# Mutating a minibinder against a Ruminococcus helix-turn-helix protein

The target is a helix-turn-helix domain-containing protein from Ruminococcus.

Target sequence: MIGDKIKERREELGLTQGDLEKLTGIGNRMISNFETNKSKPNDETIMILTKALQCDANYLFGYKPGQTLKAVSQSTKAFSSNKIRVLENIQSVLNTLSDDELLNLYDYVSFLAWKRENGSKKPK

Starting binder, our first reference: SSPEEERRRRLRESLSPEDPAMMPYLMIEEMGIDEFEAQVERDRGTPAYPASKKAIEAAREAIAQQ

Structure prediction before any mutation:
Amino acid sequence: MIGDKIKERREELGLTQGDLEKLTGIGNRMISNFETNKSKPNDETIMILTKALQCDANYLFGYKPGQTLKAVSQSTKAFSSNKIRVLENIQSVLNTLSDDELLNLYDYVSFLAWKRENGSKKPK
Amino acid sequence: SSPEEERRRRLRESLSPEDPAMMPYLMIEEMGIDEFEAQVERDRGTPAYPASKKAIEAAREAIAQQ
């Protein structure tokens, strides 16, 4: 759950919920509700949290950048040969990109992943 | 430096050249490639658009070979 990751990272940085409130402008009650999964942060709130927690959105969704294709394949068990071929073909193309191009792609895809998990169909 | 620049620096430090495809791959798997492409087209003009299009084209090529 995303709240578990928010709490884990805040504690890793040695921050209280009050410290996080000061950094983000998000009320302490709201932070507590996010961390206990009583509510989900919206897109804007996720961007604010990732900046304050010095992490990216994929950390909050539980994907760990820097894993190799082999390591991921071994840990996810469900990778079929067809899926590996798609992944490898994408990898081959992305290996030609600059670091900035890759960062732009990661930032965008991480944001989309967050929106889909948090039910962005009907923003309030 | 701005908070956005700091976030990008941290992301750059965590990147592995062996892993750049995993996030876009997972998104394509979850959304389906047609819906992912439609979303990328709605977001035309973002800095991610050129790389997103390349990832889509690579995935479609591999799918067509199956």

Every structure and outcome here rests on a computed prediction of the interface, not on measurement.

## 1. Position 26

The binder's Leu26 rests against target Tyr63. Does lysine in place of Leu26 help predicted binding, hurt it, or make no difference?

It makes little difference, and the reference stays. The lysine finds no lasting partner, which suggests that the leucine's contact is dispensable.

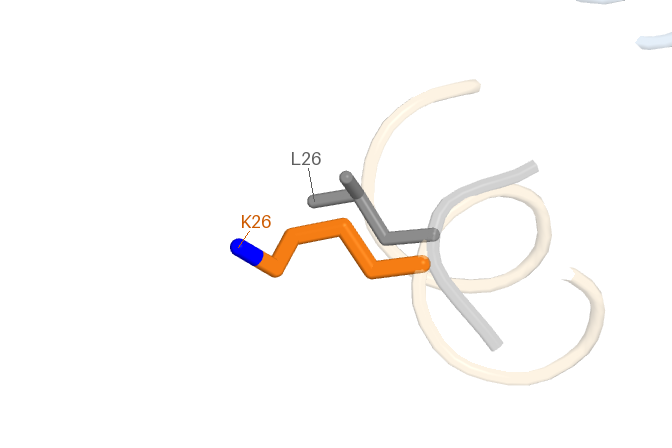
Lysine (orange) in place of Leu26 (gray), with the old binder laid onto the new pose; target residues, blue in other close-ups, are too distant to appear. Each close-up shows one of several predicted models, with close polar atoms joined by dashes; only those that persist from model to model count as bonds in the text.

## 2. Position 28

Ile28, in the binder's second helix, only grazes target Ile90. Is a mutant with lysine in place of Ile28 predicted to hold on more tightly?

Seemingly not; its grip loosens greatly, and it has no reliable placement on the target. So slight a contact cannot explain this; perhaps the isoleucine supports the binder's own fold.

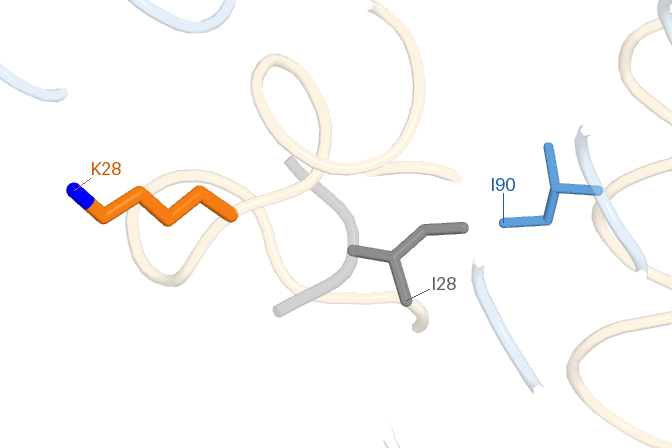
Lysine in place of Ile28, overlaid on the earlier pose beside target Ile90.

## 3. Positions 22, 47 and 58

Binder Met22 touches target Tyr63, Val72, Phe79 and Leu87; binder Pro47 meets target Asn104; and binder Ala58 meets target Asn89, Ile90 and Val93. Are isoleucine in place of Met22, alanine in place of Pro47 and leucine in place of Ala58 a good idea?

A bad idea; predicted binding drops sharply, leaving no trustworthy pose. The reshaped side chains may fit poorly, but none can be blamed individually.

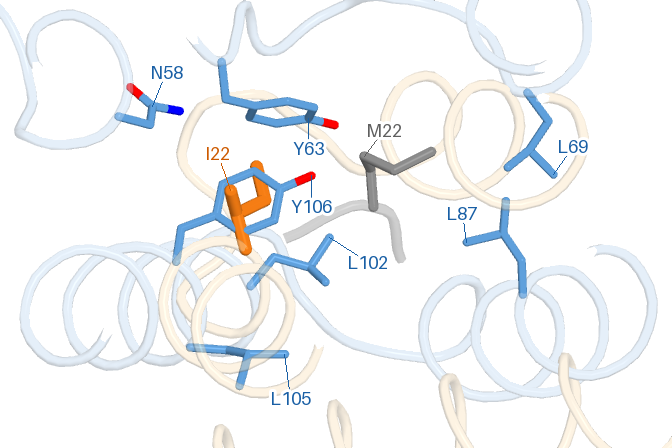
Isoleucine in place of Met22, overlaid on the earlier pose near target Tyr63, Leu69 and Leu87.

## 4. Position 25

Tyr25, in the binder's second helix, lies against target Phe79, Lys83, Val86, Leu87 and Ile90. How would you rate phenylalanine in place of Tyr25: helpful, harmful or neutral?

It helps predicted binding, and this mutant becomes the reference. The ring keeps its neighbours except target Ile90. This largely hydrophobic patch probably prefers a ring without a hydroxyl, which is costly to take out of water.

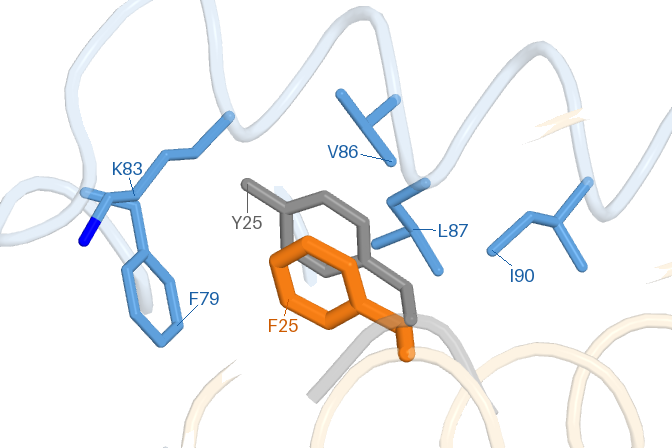
Phenylalanine in place of Tyr25, among target Phe79, Lys83, Val86, Leu87 and Ile90.

## 5. Position 50

Pro50, in the binder's fourth helix, has no regular partner on the target. Does isoleucine in place of Pro50 tighten the modelled grip?

Apparently not; it is far looser, and the complex cannot be placed with confidence. Contacts offer no explanation, though proline may help shape this part of the binder.

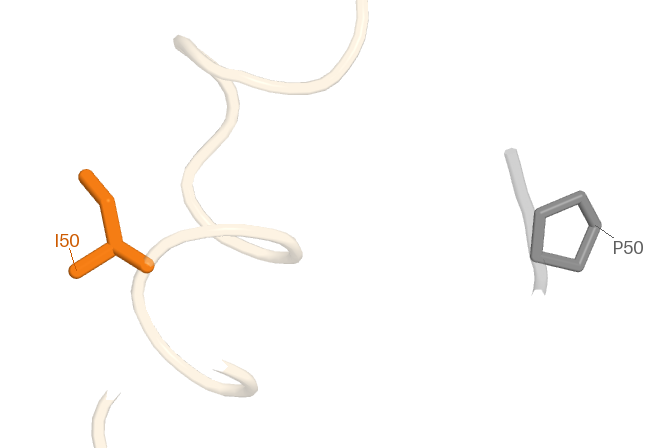
Isoleucine in place of Pro50, overlaid on the earlier pose, with no target residue near enough to draw.

## 6. Position 35

Glu35, in the binder's third helix, forms a salt bridge with target Arg116. Is proline in place of Glu35 a good or bad idea?

Bad; computed binding falls steeply, and no dependable pose emerges. Proline has neither the charge nor the backbone hydrogen that a helix uses for bonding, so it may disrupt both bridge and helix.

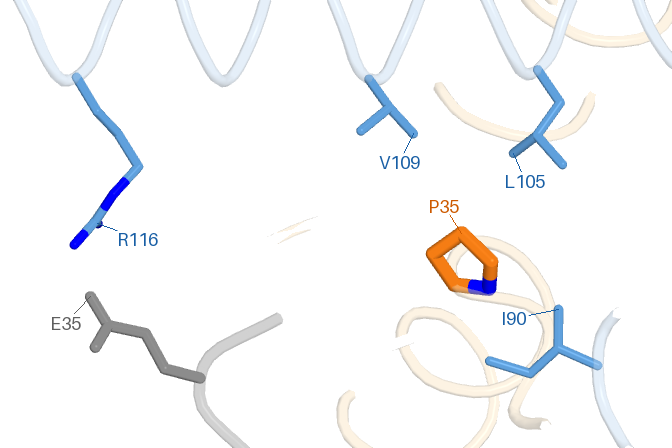
Proline in place of Glu35, overlaid on the earlier pose with target Ile90, Leu105, Val109 and Arg116.

## 7. Position 26

In the current reference, binder Leu26 leans on target Phe79. Does glutamate in place of Leu26 help, hurt or do neither?

It hurts predicted binding. The glutamate just brushes target Thr68, and binder Phe25 loses touch with target Phe79. Since lysine is tolerated here in the starting design, the trouble may be negative charge more than the missing leucine.

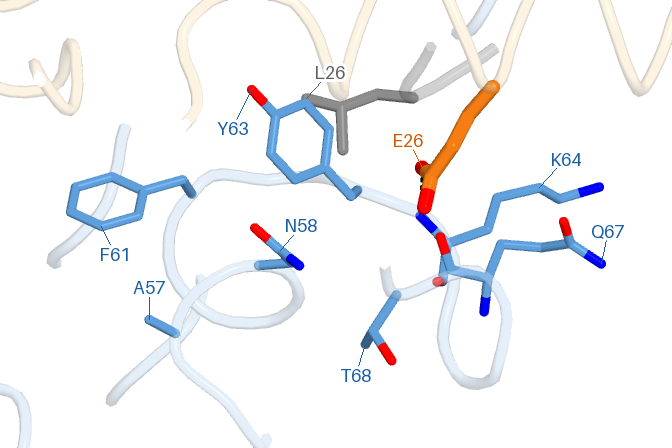
Glutamate in place of Leu26, near target Tyr63, Lys64, Gln67 and Thr68.

## 8. Position 23

Met23, in the binder's second helix, nestles against target Tyr106, Val109 and Ser110. Should we expect a firmer hold with glutamine in place of Met23?

Seemingly not; the predicted hold is much weaker. Glutamine makes no consistent contact, the binder shifts, and its Arg8 loses bonds to target Asn104 and Asp107. A polar amide apparently cannot replace methionine as a hydrophobic anchor.

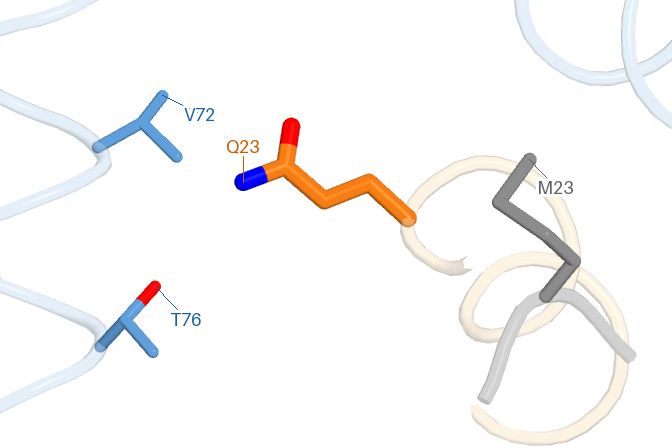
Glutamine in place of Met23, with the old binder laid onto the new pose near target Val72 and Thr76.

## 9. Position 39

Gln39, in the binder's third helix, touches target Leu112 and makes a backbone hydrogen bond to target Tyr108. Is isoleucine in place of Gln39 good or bad for binding?

Neither, really; predicted binding holds steady, and the reference is unchanged. Isoleucine still meets target Leu112, while the hydrogen bond disappears, suggesting that this bond is not essential.

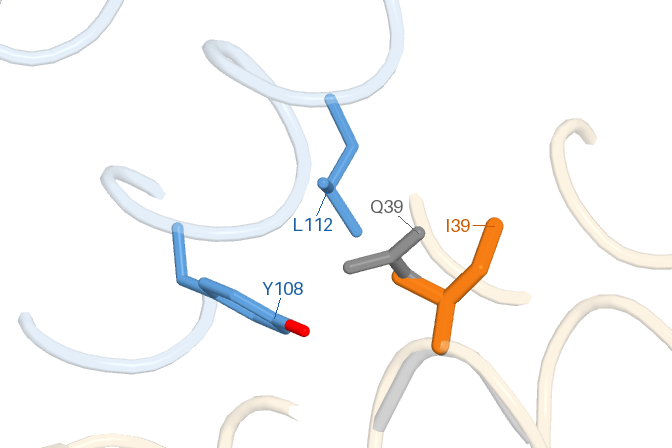
Isoleucine in place of Gln39, with the old binder laid onto the new pose beside target Tyr108 and Leu112.

## 10. Positions 20, 22 and 24

In the binder's second helix, Pro20 touches target Leu102, Met22 meets target Tyr63, Val72 and Leu87, and Pro24 skims target Ile90, Leu94, Leu105 and Val109. How would you rate leucine in place of Pro20, leucine in place of Met22 and valine in place of Pro24?

Together they help predicted binding, and join Phe25 in a new reference. Binder Leu20 reaches target Leu94, Leu102, Leu105 and Tyr106; binder Leu22 meets target Pro65 and Leu87; and binder Val24 settles against target Ile90 and Leu105. Fuller hydrophobic packing and a more regular helix may both contribute, though no single mutation can take the credit.

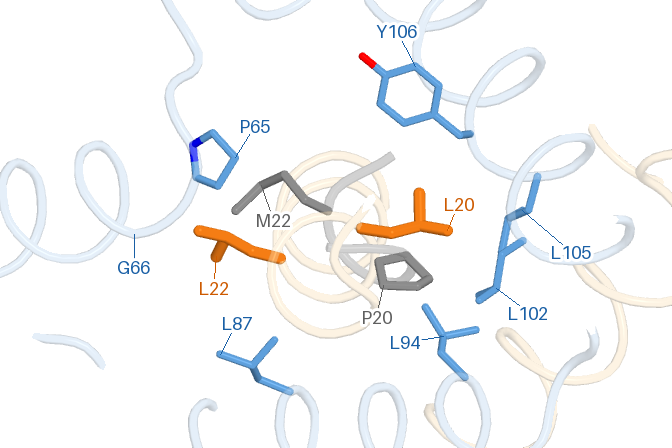
Leucines in place of Pro20 and Met22, with target Pro65, Leu87, Leu94, Leu102, Leu105 and Tyr106.

## 11. Positions 8, 20 and 58

Binder Arg8 touches target Leu103 and bonds to target Asn104 and Asp107. Binder Leu20 sits in the target's leucine cluster, and binder Ala58 meets target Asn89 and Val93. Do glutamine in place of Arg8, lysine in place of Leu20 and valine in place of Ala58 tighten the predicted grip?

Seemingly not; it loosens greatly. The glutamine has no stable partner and the lysine loses target Leu94 and Leu105, although the valine adds target Ile90. A lost salt bridge and a charge among hydrophobic residues are both plausible causes.

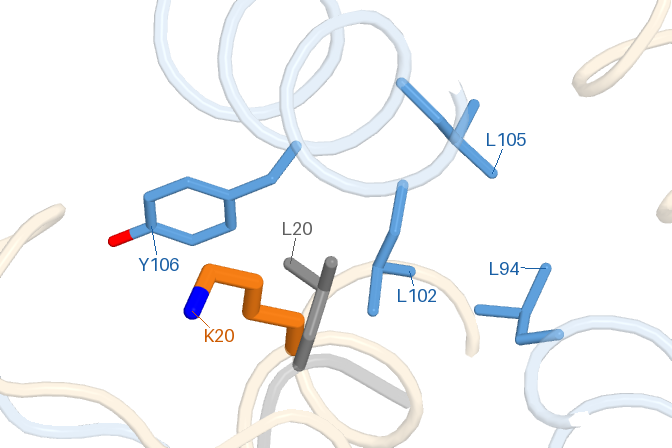
Lysine in place of Leu20, beside target Leu94, Leu102, Leu105 and Tyr106.

## 12. Positions 17, 21 and 48

Binder Pro17 touches target Leu94, Asn95 and Leu102; binder Ala21 faces target Ile90, Gln91 and Leu94; and binder Ala48 meets target Asn104 and Tyr108. Are glycine in place of Pro17, isoleucine in place of Ala21 and leucine in place of Ala48 a good idea?

A bad one; predicted affinity plunges. Glycine loses the proline's contacts, isoleucine trades target Leu94 for Leu87, and leucine keeps the alanine's partners. Added flexibility or crowding could be responsible.

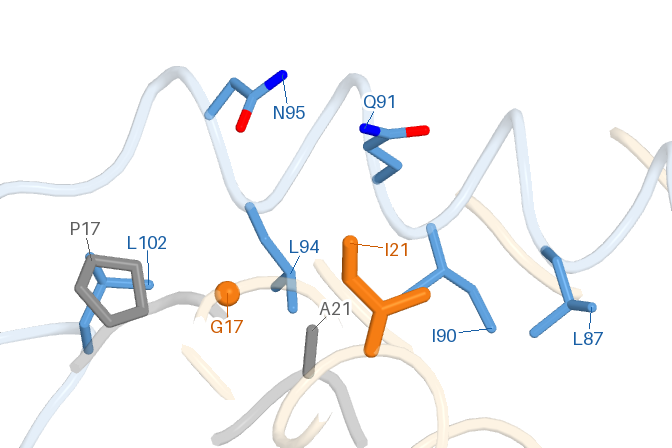
Glycine in place of Pro17 and isoleucine in place of Ala21, near target Leu87, Ile90, Gln91 and Leu94.

## 13. Positions 30, 47 and 62

Binder Glu30 forms a salt bridge with target Arg116, binder Pro47 touches target Asn104, and binder Ala62 meets target Val86 and Asn89. Do aspartate in place of Glu30, valine in place of Pro47 and proline in place of Ala62 help, hurt or change little?

They hurt computed binding. Aspartate keeps the bridge and valine still reaches target Asn104, but the new proline has no steady partner. It may distort the fourth helix, since nearby binder Gln66 also lets go of target Asn82, but its effect is not isolated.

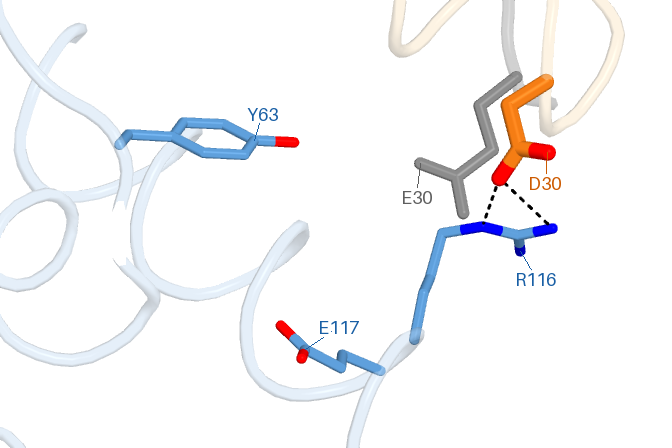
Aspartate in place of Glu30, with target Tyr63, Arg116 and Glu117.

## 14. Position 17

Pro17 opens the binder's second helix, against target Leu94, Asn95 and Leu102. Is a tighter hold predicted with alanine in place of Pro17?

Seemingly not; the grip stays similar, and the reference stands. Alanine still touches target Leu94 and Asn95, so a small side chain appears sufficient without proline's ring.

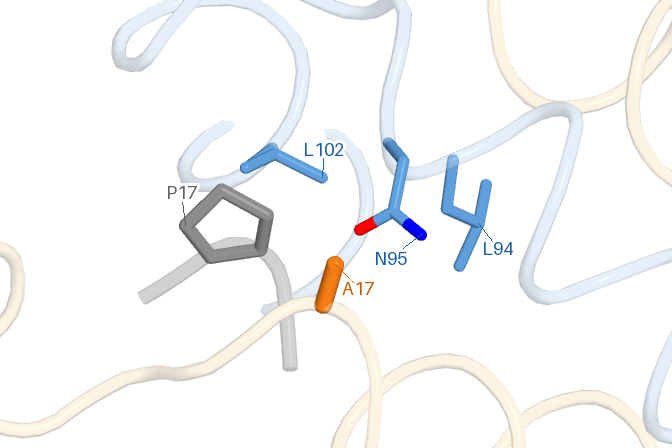
Alanine in place of Pro17, beside target Leu94, Asn95 and Leu102.

## 15. Position 21

Binder Ala21 sits close against target Ile90, Gln91 and Leu94. Is methionine in place of Ala21 a good or bad idea?

Bad; expected binding drops. Like isoleucine earlier, methionine gains target Leu87 and loses Leu94. Binder Pro17 also parts from target Leu94, suggesting that extra bulk here nudges the helices apart.

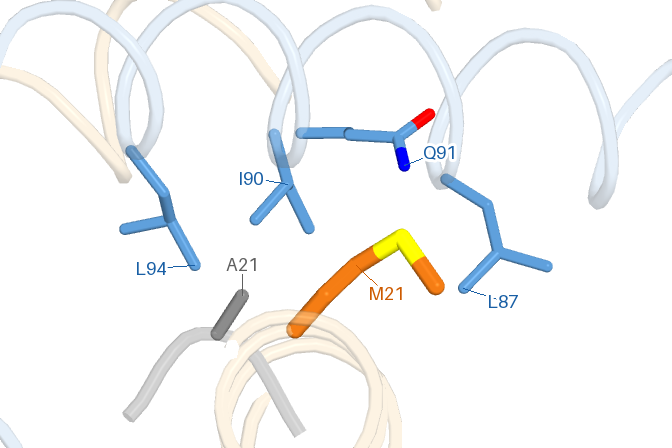
Methionine in place of Ala21, among target Leu87, Ile90, Gln91 and Leu94.

## 16. Position 20

Binder Leu20 is surrounded by target Leu94, Leu102, Leu105 and Tyr106. How would you rate asparagine in place of Leu20?

It hurts predicted binding, even though asparagine keeps those neighbours and adds a hydrogen bond to the backbone of target Leu102. The bond probably fails to repay the cost of burying a polar group, a reading consistent with the earlier lysine mutant.

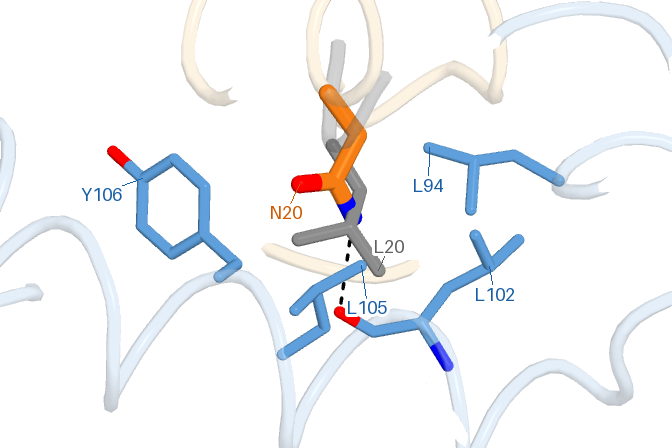
Asparagine in place of Leu20, among target Leu94, Leu102, Leu105 and Tyr106.

## 17. Positions 4, 12 and 29

Binder Glu4 lies near the like-charged target Asp107. Binder Arg12 touches target Asp99 and Leu103 and pairs with target Asp100, while binder Glu29 pairs with target Lys83. Do phenylalanine in place of Glu4, glutamine in place of Arg12 and arginine in place of Glu29 strengthen the modelled grip?

Apparently not; it weakens. Phenylalanine finds no lasting contact, glutamine retains only target Asp99, and arginine puts a positive charge beside target Lys83. The lost salt bridges likely outweigh any relief from removing binder Glu4.

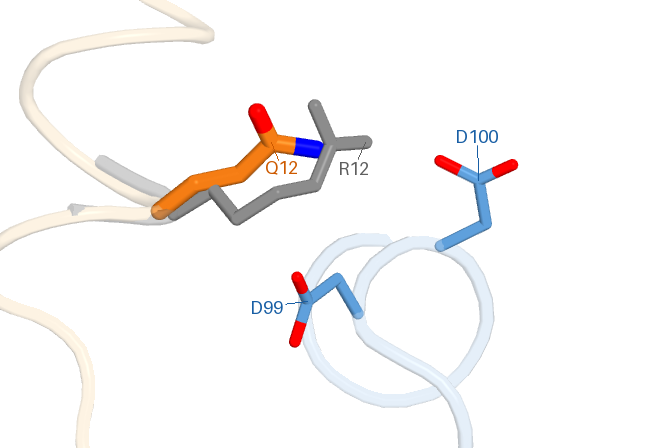
Glutamine in place of Arg12, with the old binder laid onto the new pose near target Asp99 and Asp100.

## 18. Positions 26, 39 and 66

Binder Leu26 now only brushes target Phe79, binder Gln39 meets target Tyr108 and Leu112, and the binder's terminal Gln66 hydrogen-bonds to the backbone of target Asn82. Are serine in place of Leu26, glutamate in place of Gln39 and leucine in place of Gln66 good or bad for binding?

Bad; predicted binding declines. Serine has no regular partner, glutamate preserves the old contacts, and leucine touches target Asn82 and Arg85 without the hydrogen bond. That loss may matter, but the effects cannot be separated.

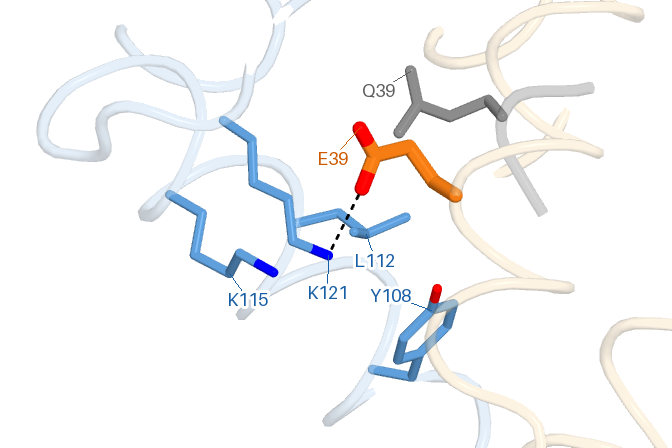
Glutamate in place of Gln39, with target Tyr108, Leu112, Lys115 and Lys121.

## 19. Position 51

Ala51, in the binder's fourth helix, rests on target Leu105. Is asparagine in place of Ala51 helpful, harmful or neutral?

It is about neutral for predicted binding, so the reference stays. Asparagine meets target Leu97 instead, while binder Ala48 picks up target Leu105, perhaps compensating.

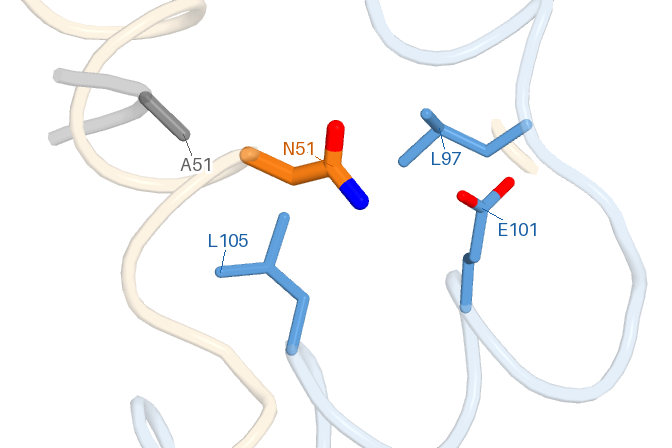
Asparagine in place of Ala51, near target Leu97, Glu101 and Leu105.

## What this target wants

The best design carries leucines in place of Pro20 and Met22, valine in place of Pro24 and phenylalanine in place of Tyr25. It is predicted to bind far better than the start, with a confidently modelled interface.

Its sequence: SSPEEERRRRLRESLSPEDLALMVFLMIEEMGIDEFEAQVERDRGTPAYPASKKAIEAAREAIAQQ

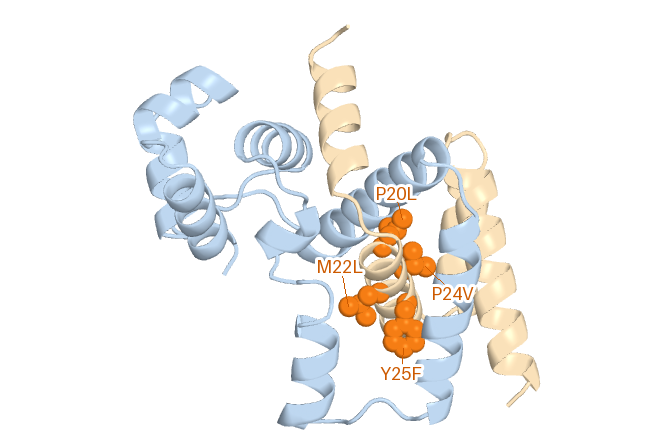
The whole complex, with the target pale blue, the binder pale orange and the side chains that differ from the start as orange spheres.

The predictions favor a hydrophobic second helix laid against the target's Leu87, Ile90, Leu94, Leu102, Leu105 and Tyr106. On the binder, that means leucine at 20, methionine at 23, phenylalanine at 25 and a small alanine at 21. Leucine at 22 and valine at 24 are supported only as part of a group.

Around this core, they favor keeping complementary charges: binder Arg8, Arg12, Glu29 and Glu30 face target Asp107, Asp100, Lys83 and Arg116, respectively, although none is tested alone. The binder has some freedom elsewhere, tolerating alanine at 17, lysine at 26, isoleucine at 39 or asparagine at 51.

The predictions argue against polar side chains at binder positions 20 and 23, bulk at 21, glutamate at 26 and new prolines within helices. They also favor retaining binder Ile28 and Pro50, which appear to matter despite having little or no contact with the target.